Sequence changes in a minibinder against a methyltransferase type 11 domain-containing protein

The target is a methyltransferase type 11 domain-containing protein from Bacteria.

Target sequence: MIILGLLQKYLQQDKVSRICEFGGGDSCFYEGFRKIYNKAYYKVLDNSTKGVDLFNNKYKNTPPFLQDAQICNLLIDLPKAELTFDIVFSAGLIEHFDKYHTQTMIKRHFDFTKDNGIVLITYPTPTLLYRIIRKFAEILKVWKFHDERALFFDEVHDSAKEYGELLARKLNFAIGLTQEVLVYKKIKENK

Starting binder sequence: QSPFKNGREVVRNFFRGQRDFLRALRDYGRGAPLEDLRAAFLRYLAAYMRNRRYLMWRAFFEN

Predicted structure:
Amino acid sequence: MIILGLLQKYLQQDKVSRICEFGGGDSCFYEGFRKIYNKAYYKVLDNSTKGVDLFNNKYKNTPPFLQDAQICNLLIDLPKAELTFDIVFSAGLIEHFDKYHTQTMIKRHFDFTKDNGIVLITYPTPTLLYRIIRKFAEILKVWKFHDERALFFDEVHDSAKEYGELLARKLNFAIGLTQEVLVYKKIKENK
Amino acid sequence: QSPFKNGREVVRNFFRGQRDFLRALRDYGRGAPLEDLRAAFLRYLAAYMRNRRYLMWRAFFEN
Repeated sequence: MIILGLLQKYLQQDKVSRICEFGGGDSCFYEGFRKIYNKAYYKVLDNSTKGVDLFNNKYKNTPPFLQDAQICNLLIDLPKAELTFDIVFSAGLIEHFDKYHTQTMIKRHFDFTKDNGIVLITYPTPTLLYRIIRKFAEILKVWKFHDERALFFDEVHDSAKEYGELLARKLNFAIGLTQEVLVYKKIKENK
Repeated sequence: QSPFKNGREVVRNFFRGQRDFLRALRDYGRGAPLEDLRAAFLRYLAAYMRNRRYLMWRAFFEN
């Protein structure tokens, strides 16, 4: 477990009581997180009613203090005071916005995170293989991910560094993957 | 449970798709119809996207 190992390195497992996934829909990550953080509350925030309903229906017969999915527009909605999370993460989310809204989405991760909590963000980065495949897809007119903007580290980090300290940067070179993973510690907010 | 029942098959299909696309590209350069190249690339692109999703999920929970 590479990413869960990073999370456990920077935040002790028994100090994690609240976990939030941004844009997860019906979430492919929840059950894996549940195995490790077996007592933590897991929240999914997404603007898709279909994904939220699928998640909640799947777990309708489980205790409600374990997990919940909620419709949320993260571009405009802020957390209620004191209802923040020890871990906030997204996988494959921030690249689907224009530059300004990508900045807002990055900031929102920290808004939902407790002071000294952990933010993890993954996004595609334009490696050589990604650029070649995308170019062929565009030439052949079969690229169906029109809103995806592969992101450079500097675009993401320049937005995030105001709100968090970078703990880890991993470029995942695994076969055909163009993913970059960033882990931040939320800087304590001044009042 | 994992949403990916057979991760080795996902990776294998990516490499198979890549091989088949490169063959189709060669064949197109030798006069094969564009439709054959486009079909091979669509299969490769689908395998690439599934592999990307699998490896993203695997990075959380597996080595």

Every structure, contact and binding outcome described here is a computational prediction, and none has been measured.

1. The first mutant carries N51V. Binder residue N51 sits in helix 2, where its side chain hydrogen-bonds to the backbone of the target's I175. The mutant is predicted to bind better than the starting design, and it becomes the reference. V51 gives up the hydrogen bond and packs against I175 instead. Elsewhere, the binder's F14 gains contact with the target's L129 and Y48 gains L177, while R38 no longer packs on V142. A likely reason is that a small nonpolar side chain suits the nonpolar I175 better than a polar amide does.

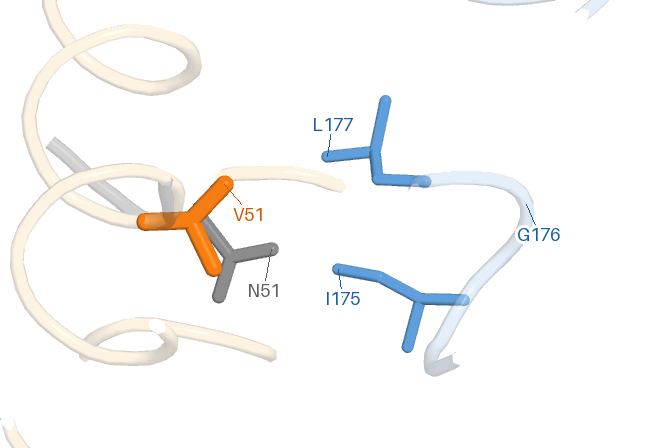
Close-up of N51V, with the old side chain in gray, the new one in orange and target residues I175, G176 and L177 in blue. Only one of the repeated predictions is pictured each time, with dashes for its possible hydrogen bonds; only those that persist from model to model count as bonds in the text.

2. The next mutant combines L55I + M56N + A59T, all in helix 2. In the reference, L55 packs on the target's A174 and I175, and M56 on A91, G92 and Q179. A59 pairs through its backbone with I2 and I3 and also packs on I3. Predicted binding is reduced, so the reference stays. I55 moves to N172 and L177, N56 hydrogen-bonds to T122, and T59 keeps backbone pairing only with I3 while adding a hydrogen bond to N172. The new polar contacts may not repay the nonpolar packing lost around position 56, but the three changes cannot be judged separately.

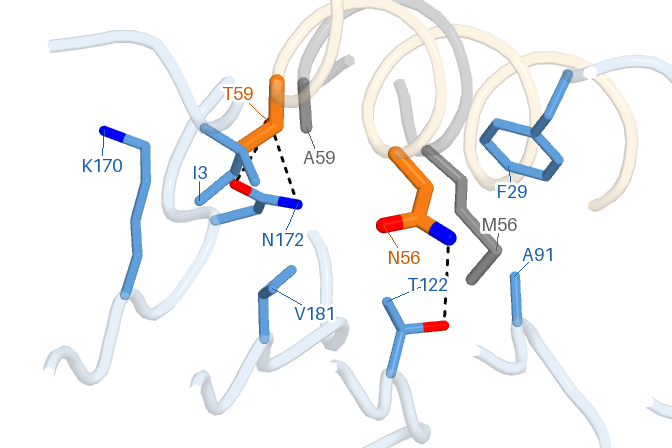
Close-up of A59T and M56N, with target residues I3, F29, A91, T122, K170, N172 and V181.

3. This mutant makes A59F alone. A59 lies near the end of helix 2, pairing through its backbone with the target's I2 and I3 and offering only a small methyl group to I3. The mutant scores below the reference, by the model, and is not carried forward. F59 does reach more of the target, packing on I2, I3, K170, N172 and V181, yet it keeps backbone pairing only with I3. Meanwhile F14 loses L129 and W57 loses F29. The larger ring may disturb its surroundings by more than its own contacts return.

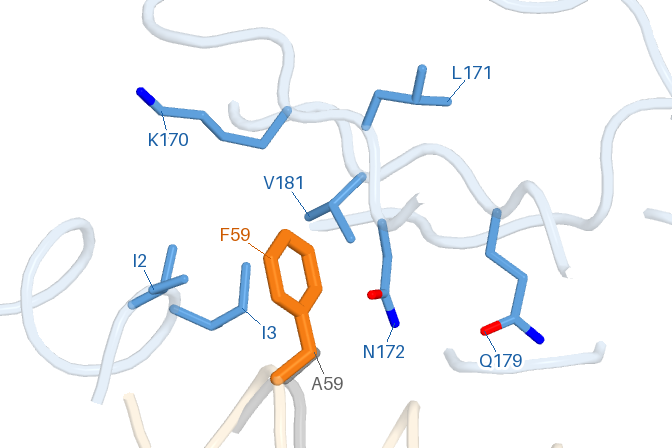
Close-up of A59F, with target residues I2, I3, K170, L171, N172, Q179 and V181.

4. Here L42N is joined to F60Q. Both residues belong to helix 2: L42 packs on the target's V142, while F60 packs among I3, F29, F33, F89 and A91. The mutant is far less likely to bind, by the model, and the reference is kept. The prediction does not settle on a reliable placement, so no new contacts can be read. Each change puts a polar amide where a nonpolar side chain met nonpolar neighbors, a probable mismatch, though the pair does not show which change costs more.

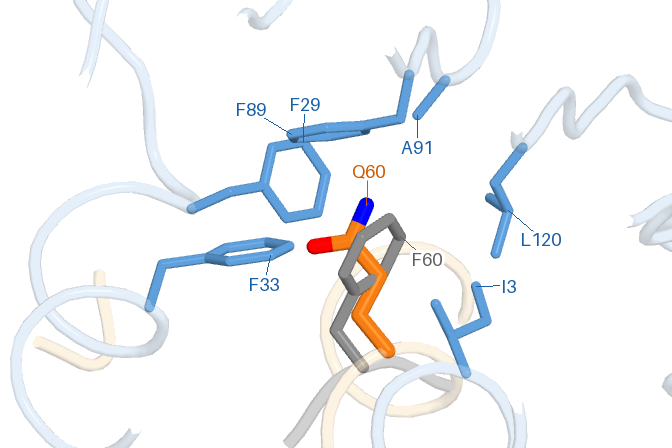
Close-up of F60Q laid onto the earlier design's pose, with target residues I3, F29, F33, F89, A91 and L120.

5. The mutant M49F + A59F + F61N changes three helix 2 residues. M49 packs on the target's W143 and F145; A59 pairs by backbone with I2 and I3 and packs on I3; F61 packs on L4, F29, G32 and F33. The model predicts improved binding, and all three changes enter the reference alongside N51V. F49 packs on W143 and H146. F59 spreads over I2, I3, K170, L171, N172 and V181, while N61 only grazes M1, L4 and G32. R52 also gains a backbone hydrogen bond to Q179, and L55 gains one to N172. Since A59F alone lowers the prediction in mutant 3, the gain must depend on at least one of its companions; which one is not isolated.

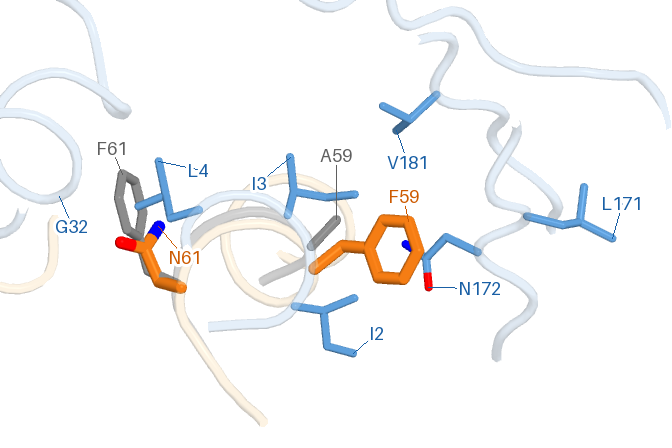
Close-up of A59F and F61N, with target residues I2, I3, L4, G32, L171, N172 and V181.

6. R58M replaces a helix 2 arginine that lies at the margin of the interface, just brushing the target's A174. The change is predicted to weaken binding, and the reference is unchanged. M58 makes no lasting contact with the target, and F14, in helix 1, loses its packing on L129 and I133. So slight a contact at position 58 does not account for the result, and the cause remains open.

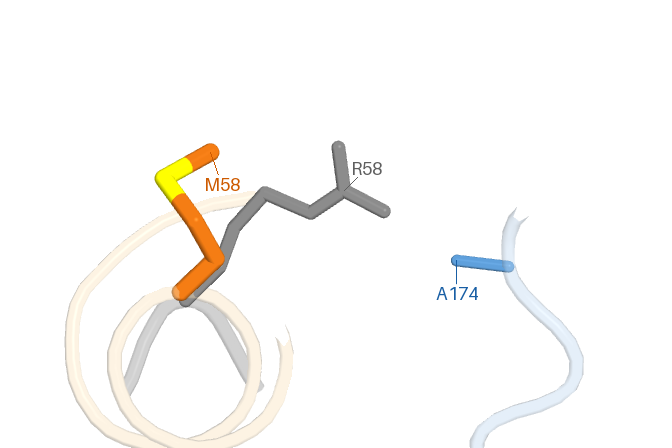
Close-up of R58M, with target residue A174.

7. Three helix 2 changes come together in Y48F + R52L + R58Y. Y48 packs on the target's I133 and L177. R52 packs on P124, forms a salt bridge with E148 and hydrogen-bonds through its backbone to Q179. R58 only brushes A174. Predicted binding is greatly reduced, and the reference stands. The model offers no trustworthy position for the mutant, so its contacts are unknown. Leucine carries no charge to pair with E148, which may contribute, but the other two changes could matter as well.

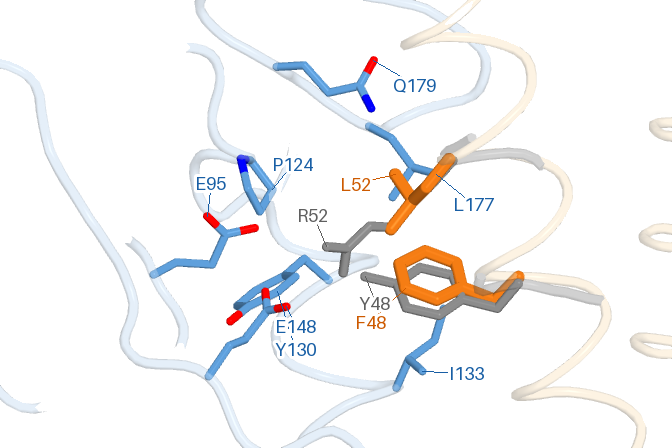
Close-up of R52L and Y48F laid onto the earlier design's pose, with target residues E95, P124, Y130, I133, E148, L177 and Q179.

8. Q1I + R52L + E62R brings together both ends of the binder and the middle of helix 2. Q1, in a loop, sits at the edge of contact with the target's E31. R52 has the salt bridge with E148 described above, and E62, in the closing loop, pairs by backbone with M1 and I2. The mutant scores far below the reference, which is retained. Again no dependable pose emerges. R52L is shared with mutant 7, and losing the positive charge opposite E148 is a plausible common cause, though neither mutant tests it alone.

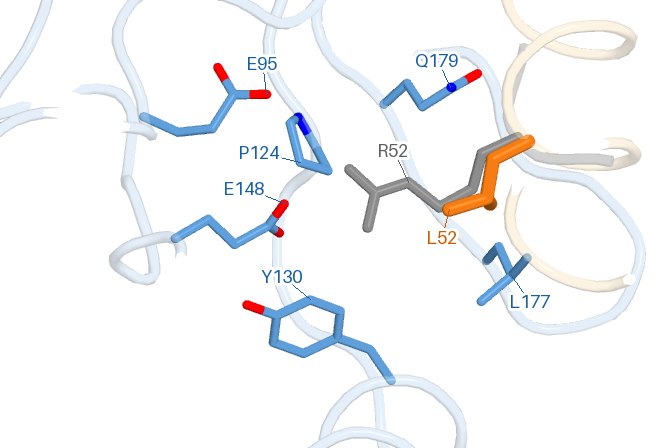
Close-up of R52L laid onto the earlier design's pose, with target residues E95, P124, Y130, E148, L177 and Q179.

9. L55Y acts on a helix 2 leucine that packs on the target's A174 and I175 and hydrogen-bonds through its backbone to N172. By the model, the mutant is less likely to bind than the reference, which remains in place. Y55 keeps all of these contacts and adds L177, but F14 loses L129 and I133. The extra contact evidently does not pay for itself; the greater bulk of tyrosine may be hard to accommodate here.

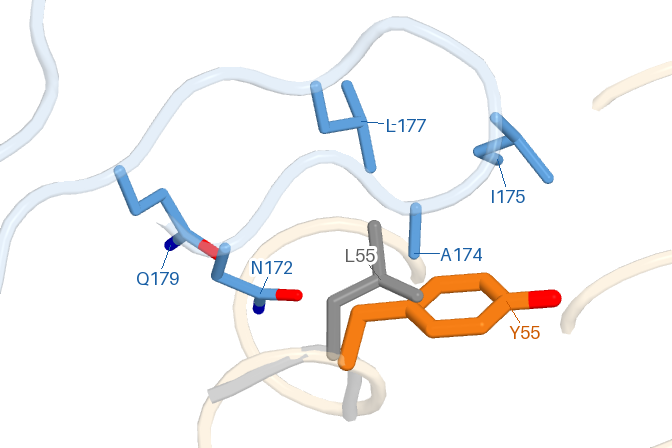
Close-up of L55Y, with target residues N172, A174, I175, L177 and Q179.

10. V51I + L55R changes two neighbors on the same face of helix 2. V51 packs on the target's I175; L55 packs on A174 and I175 and holds its backbone hydrogen bond to N172. The pair is predicted to bind worse, and neither change is kept. I51 shifts from I175 to L177. R55 retains the backbone hydrogen bond and A174 but leaves I175. F14 loses L129 and I133, and N63 loses its hydrogen bond to the backbone of M1. A charged side chain probably suits this largely nonpolar patch poorly, although the share due to V51I is unknown.

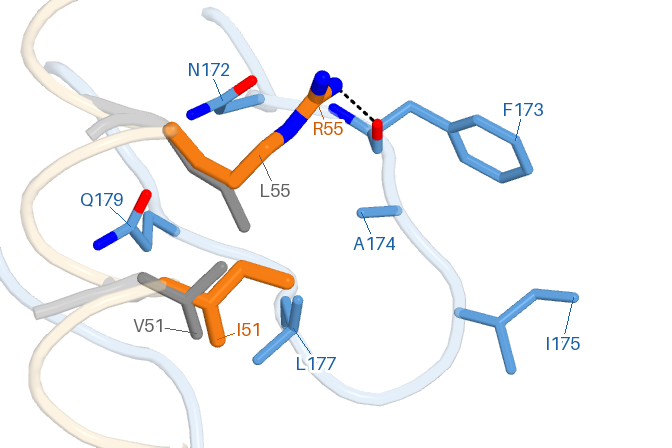
Close-up of L55R and V51I, with target residues N172, F173, A174, I175, L177 and Q179.

11. In V51D + E62K, the helix 2 valine that packs on the target's I175 becomes acidic, and the loop residue E62, which pairs by backbone with M1 and I2, becomes basic. The predicted loss of binding is large, and the reference is not replaced. No reliable pose is available from which to read contacts. A charged aspartate next to nonpolar I175 is a likely liability, but E62K has not been separated from it.

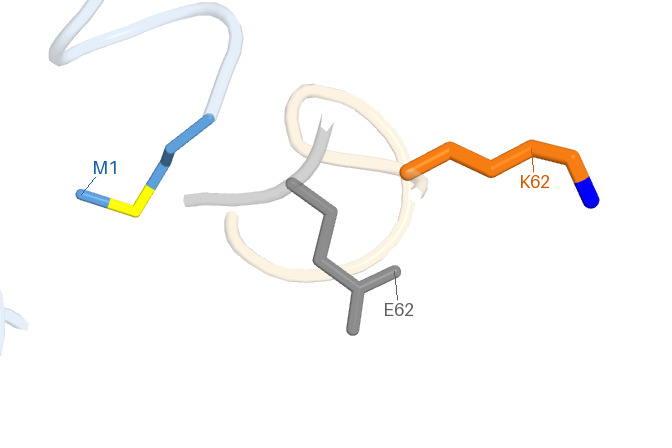
Close-up of E62K, with target residue M1.

12. W57I alters a helix 2 tryptophan whose side chain both packs on the target's C28 and hydrogen-bonds to its backbone. Binding is predicted to be far weaker, so W57 stays in the reference. I57 still packs on C28 and also touches F29, but the hydrogen bond is gone. P3 loses C28, and F14 loses L129 and I133. The likely reason is that isoleucine can supply nonpolar contact but has no polar group in its side chain to replace the hydrogen bond.

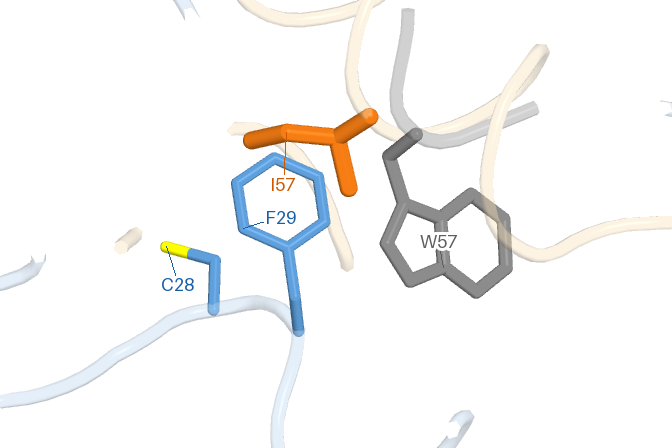
Close-up of W57I, with target residues C28 and F29.

13. L25I + F59R pairs a helix 1 change with one in helix 2. L25 packs on the target's F136; F59 packs on I2, I3, K170, L171, N172 and V181 and pairs by backbone with I3. Predicted binding is essentially unchanged, and the reference is left as it is. I25 still packs on F136. R59 keeps the backbone pairing, packs on I3 and N172, and hydrogen-bonds to the backbone of M1, while E62 loses its pairing with M1 and I2. Arginine's long side chain may offset lost packing with its new hydrogen bond.

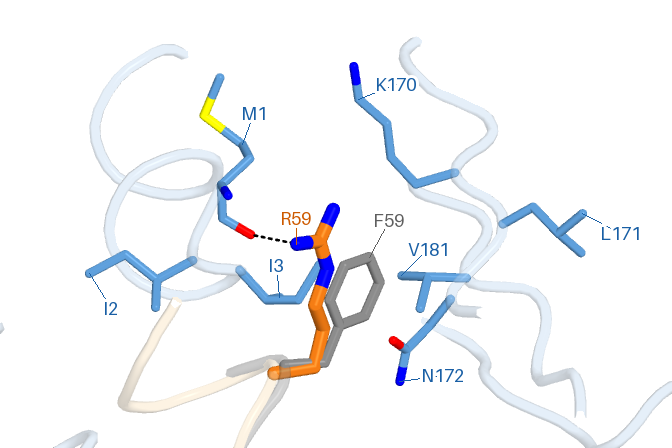
Close-up of F59R, with target residues M1, I2, I3, K170, L171, N172 and V181.

14. V51L lengthens the helix 2 side chain that packs on the target's I175. The mutant scores far below the reference, and V51 is retained. L51 touches L177 as well as I175, R38 gains L140 and L55 gains L177. Against this, F14 loses L129 and I133, and R52 loses its backbone hydrogen bond to Q179. More contact at position 51 thus accompanies a much poorer prediction, perhaps because there is little room for a larger side chain.

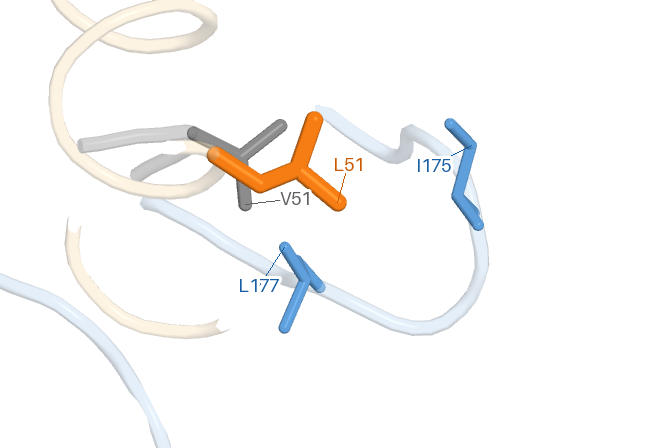
Close-up of V51L, with target residues I175 and L177.

15. F15Y + R53E + F59N spans both helices. F15, in helix 1, packs on the target's I175; R53, in helix 2, only skims C28; F59 has the broad packing described above. The mutant is predicted to bind worse, and the reference holds. Y15 still packs on I175, and E53 has no lasting contact. N59 pairs by backbone with I2 and I3, packs on I3 and N172, and hydrogen-bonds to Q179. Nearby, L55 loses its backbone hydrogen bond to N172 and F60 its backbone pairing with L4. Reduced packing at position 59 may contribute, but F59R sheds similar contacts without a predicted penalty in mutant 13, so it is unlikely to be the whole explanation.

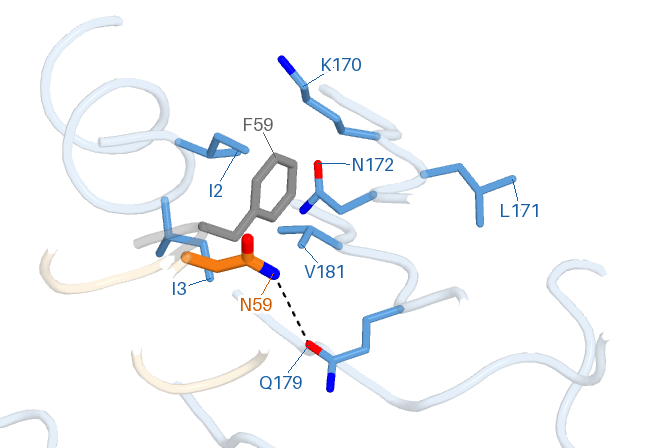
Close-up of F59N, with target residues I2, I3, K170, L171, N172, Q179 and V181.

16. F14V trims a helix 1 phenylalanine that packs on the target's L129, I133 and I175. The change is predicted to reduce binding and is not adopted. V14 barely reaches I175 and loses the other two residues. Valine is probably too small to fill the space that the aromatic ring occupies.

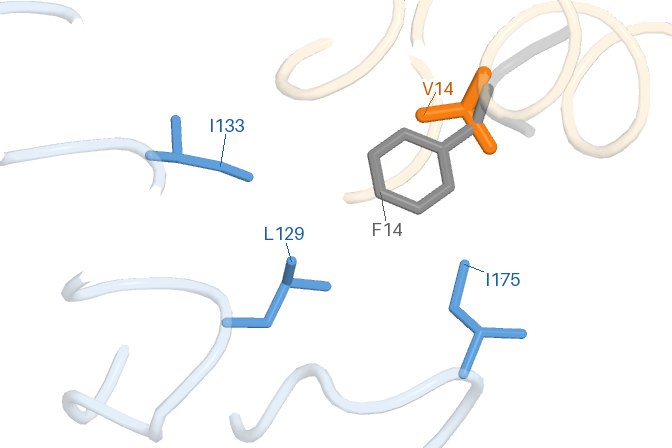
Close-up of F14V, with target residues L129, I133 and I175.

17. K5G + N6D changes two residues in the loop before helix 1. Neither K5 nor N6 has a lasting contact with the target. The mutant scores above the reference and replaces it, adding both changes to those already carried. G5 and D6 do not touch the target either, so direct contacts leave the improvement unexplained, and the two changes cannot be ranked against each other.

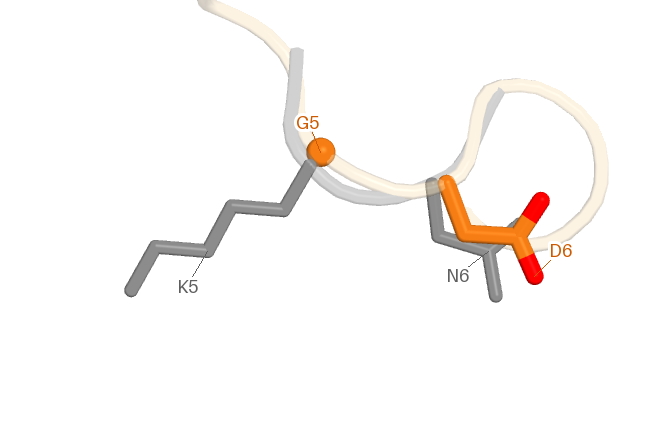
Close-up of K5G and N6D, with no target residue near enough to be drawn.

18. Q18R + F59A joins a helix 1 change to one in helix 2. Q18 lies at the edge of contact with the target's L129, and F59 packs across I2, I3, K170, L171, N172 and V181. Predicted binding falls sharply, and the reference is unchanged. R18 has no lasting contact, and A59 keeps only its backbone pairing with I3. F14 also loses L129 and I133, and E62 loses its pairing with M1. Alanine is probably too small to replace the phenylalanine's packing, though Q18R may share the cost.

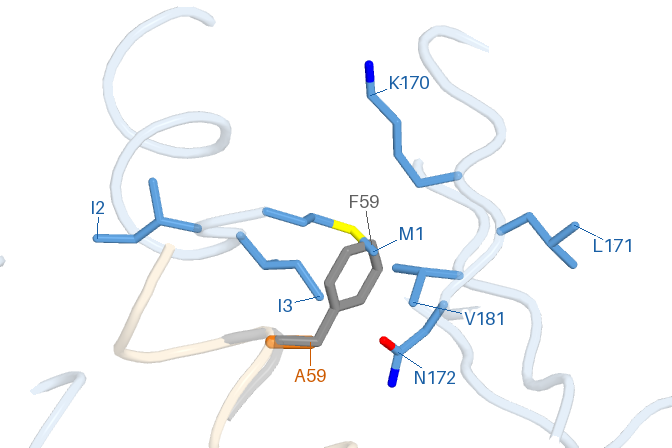
Close-up of F59A, with target residues M1, I2, I3, K170, L171, N172 and V181.

The final design is the reference from mutant 17, carrying K5G, N6D, M49F, N51V, A59F and F61N. It is predicted to bind far better than the starting design.

Final binder sequence: QSPFGDGREVVRNFFRGQRDFLRALRDYGRGAPLEDLRAAFLRYLAAYFRVRRYLMWRFFNEN

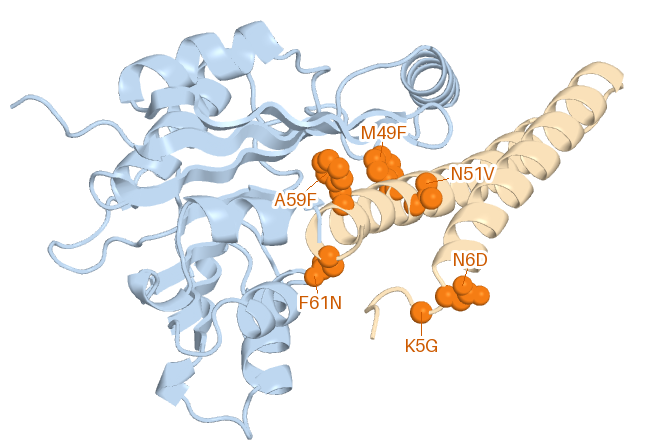
The whole final complex, with the target in pale blue, the binder in pale orange and the side chains that differ from the start shown as orange spheres.

What this target wants from a binder

The predictions favor a mostly nonpolar helix 2 with a few well-placed polar groups. Next to the target's I175, position 51 favors valine: asparagine and leucine each score lower in direct comparison, and isoleucine and aspartate do so in combinations. Position 55 favors leucine, since tyrosine alone, and isoleucine or arginine with other changes, all lower the prediction. Extra contacts at these two positions are no guarantee of a better outcome.

Position 57 favors tryptophan, which combines packing on C28 with a side-chain hydrogen bond; nonpolar bulk alone does not replace it. In helix 1, position 14 favors phenylalanine to fill the space by L129, I133 and I175. Position 60 probably needs a nonpolar aromatic residue among I3, F29, F33 and F89, and position 52 a positive charge facing E148, but both lessons come only from combined changes.

Position 59 depends on context. Phenylalanine is carried in the final design, yet it lowers the prediction when introduced alone into the earlier reference. Arginine appears tolerable when paired with L25I, whereas asparagine and alanine accompany losses in their combinations. Arginine at position 58 is also worth keeping over methionine, for reasons the contacts do not show.

The main things to avoid are polar or charged side chains against the nonpolar patches, oversized residues at position 51, and undersized ones at position 14. Residues away from the interface still deserve attention, as the loop changes at positions 5 and 6 show.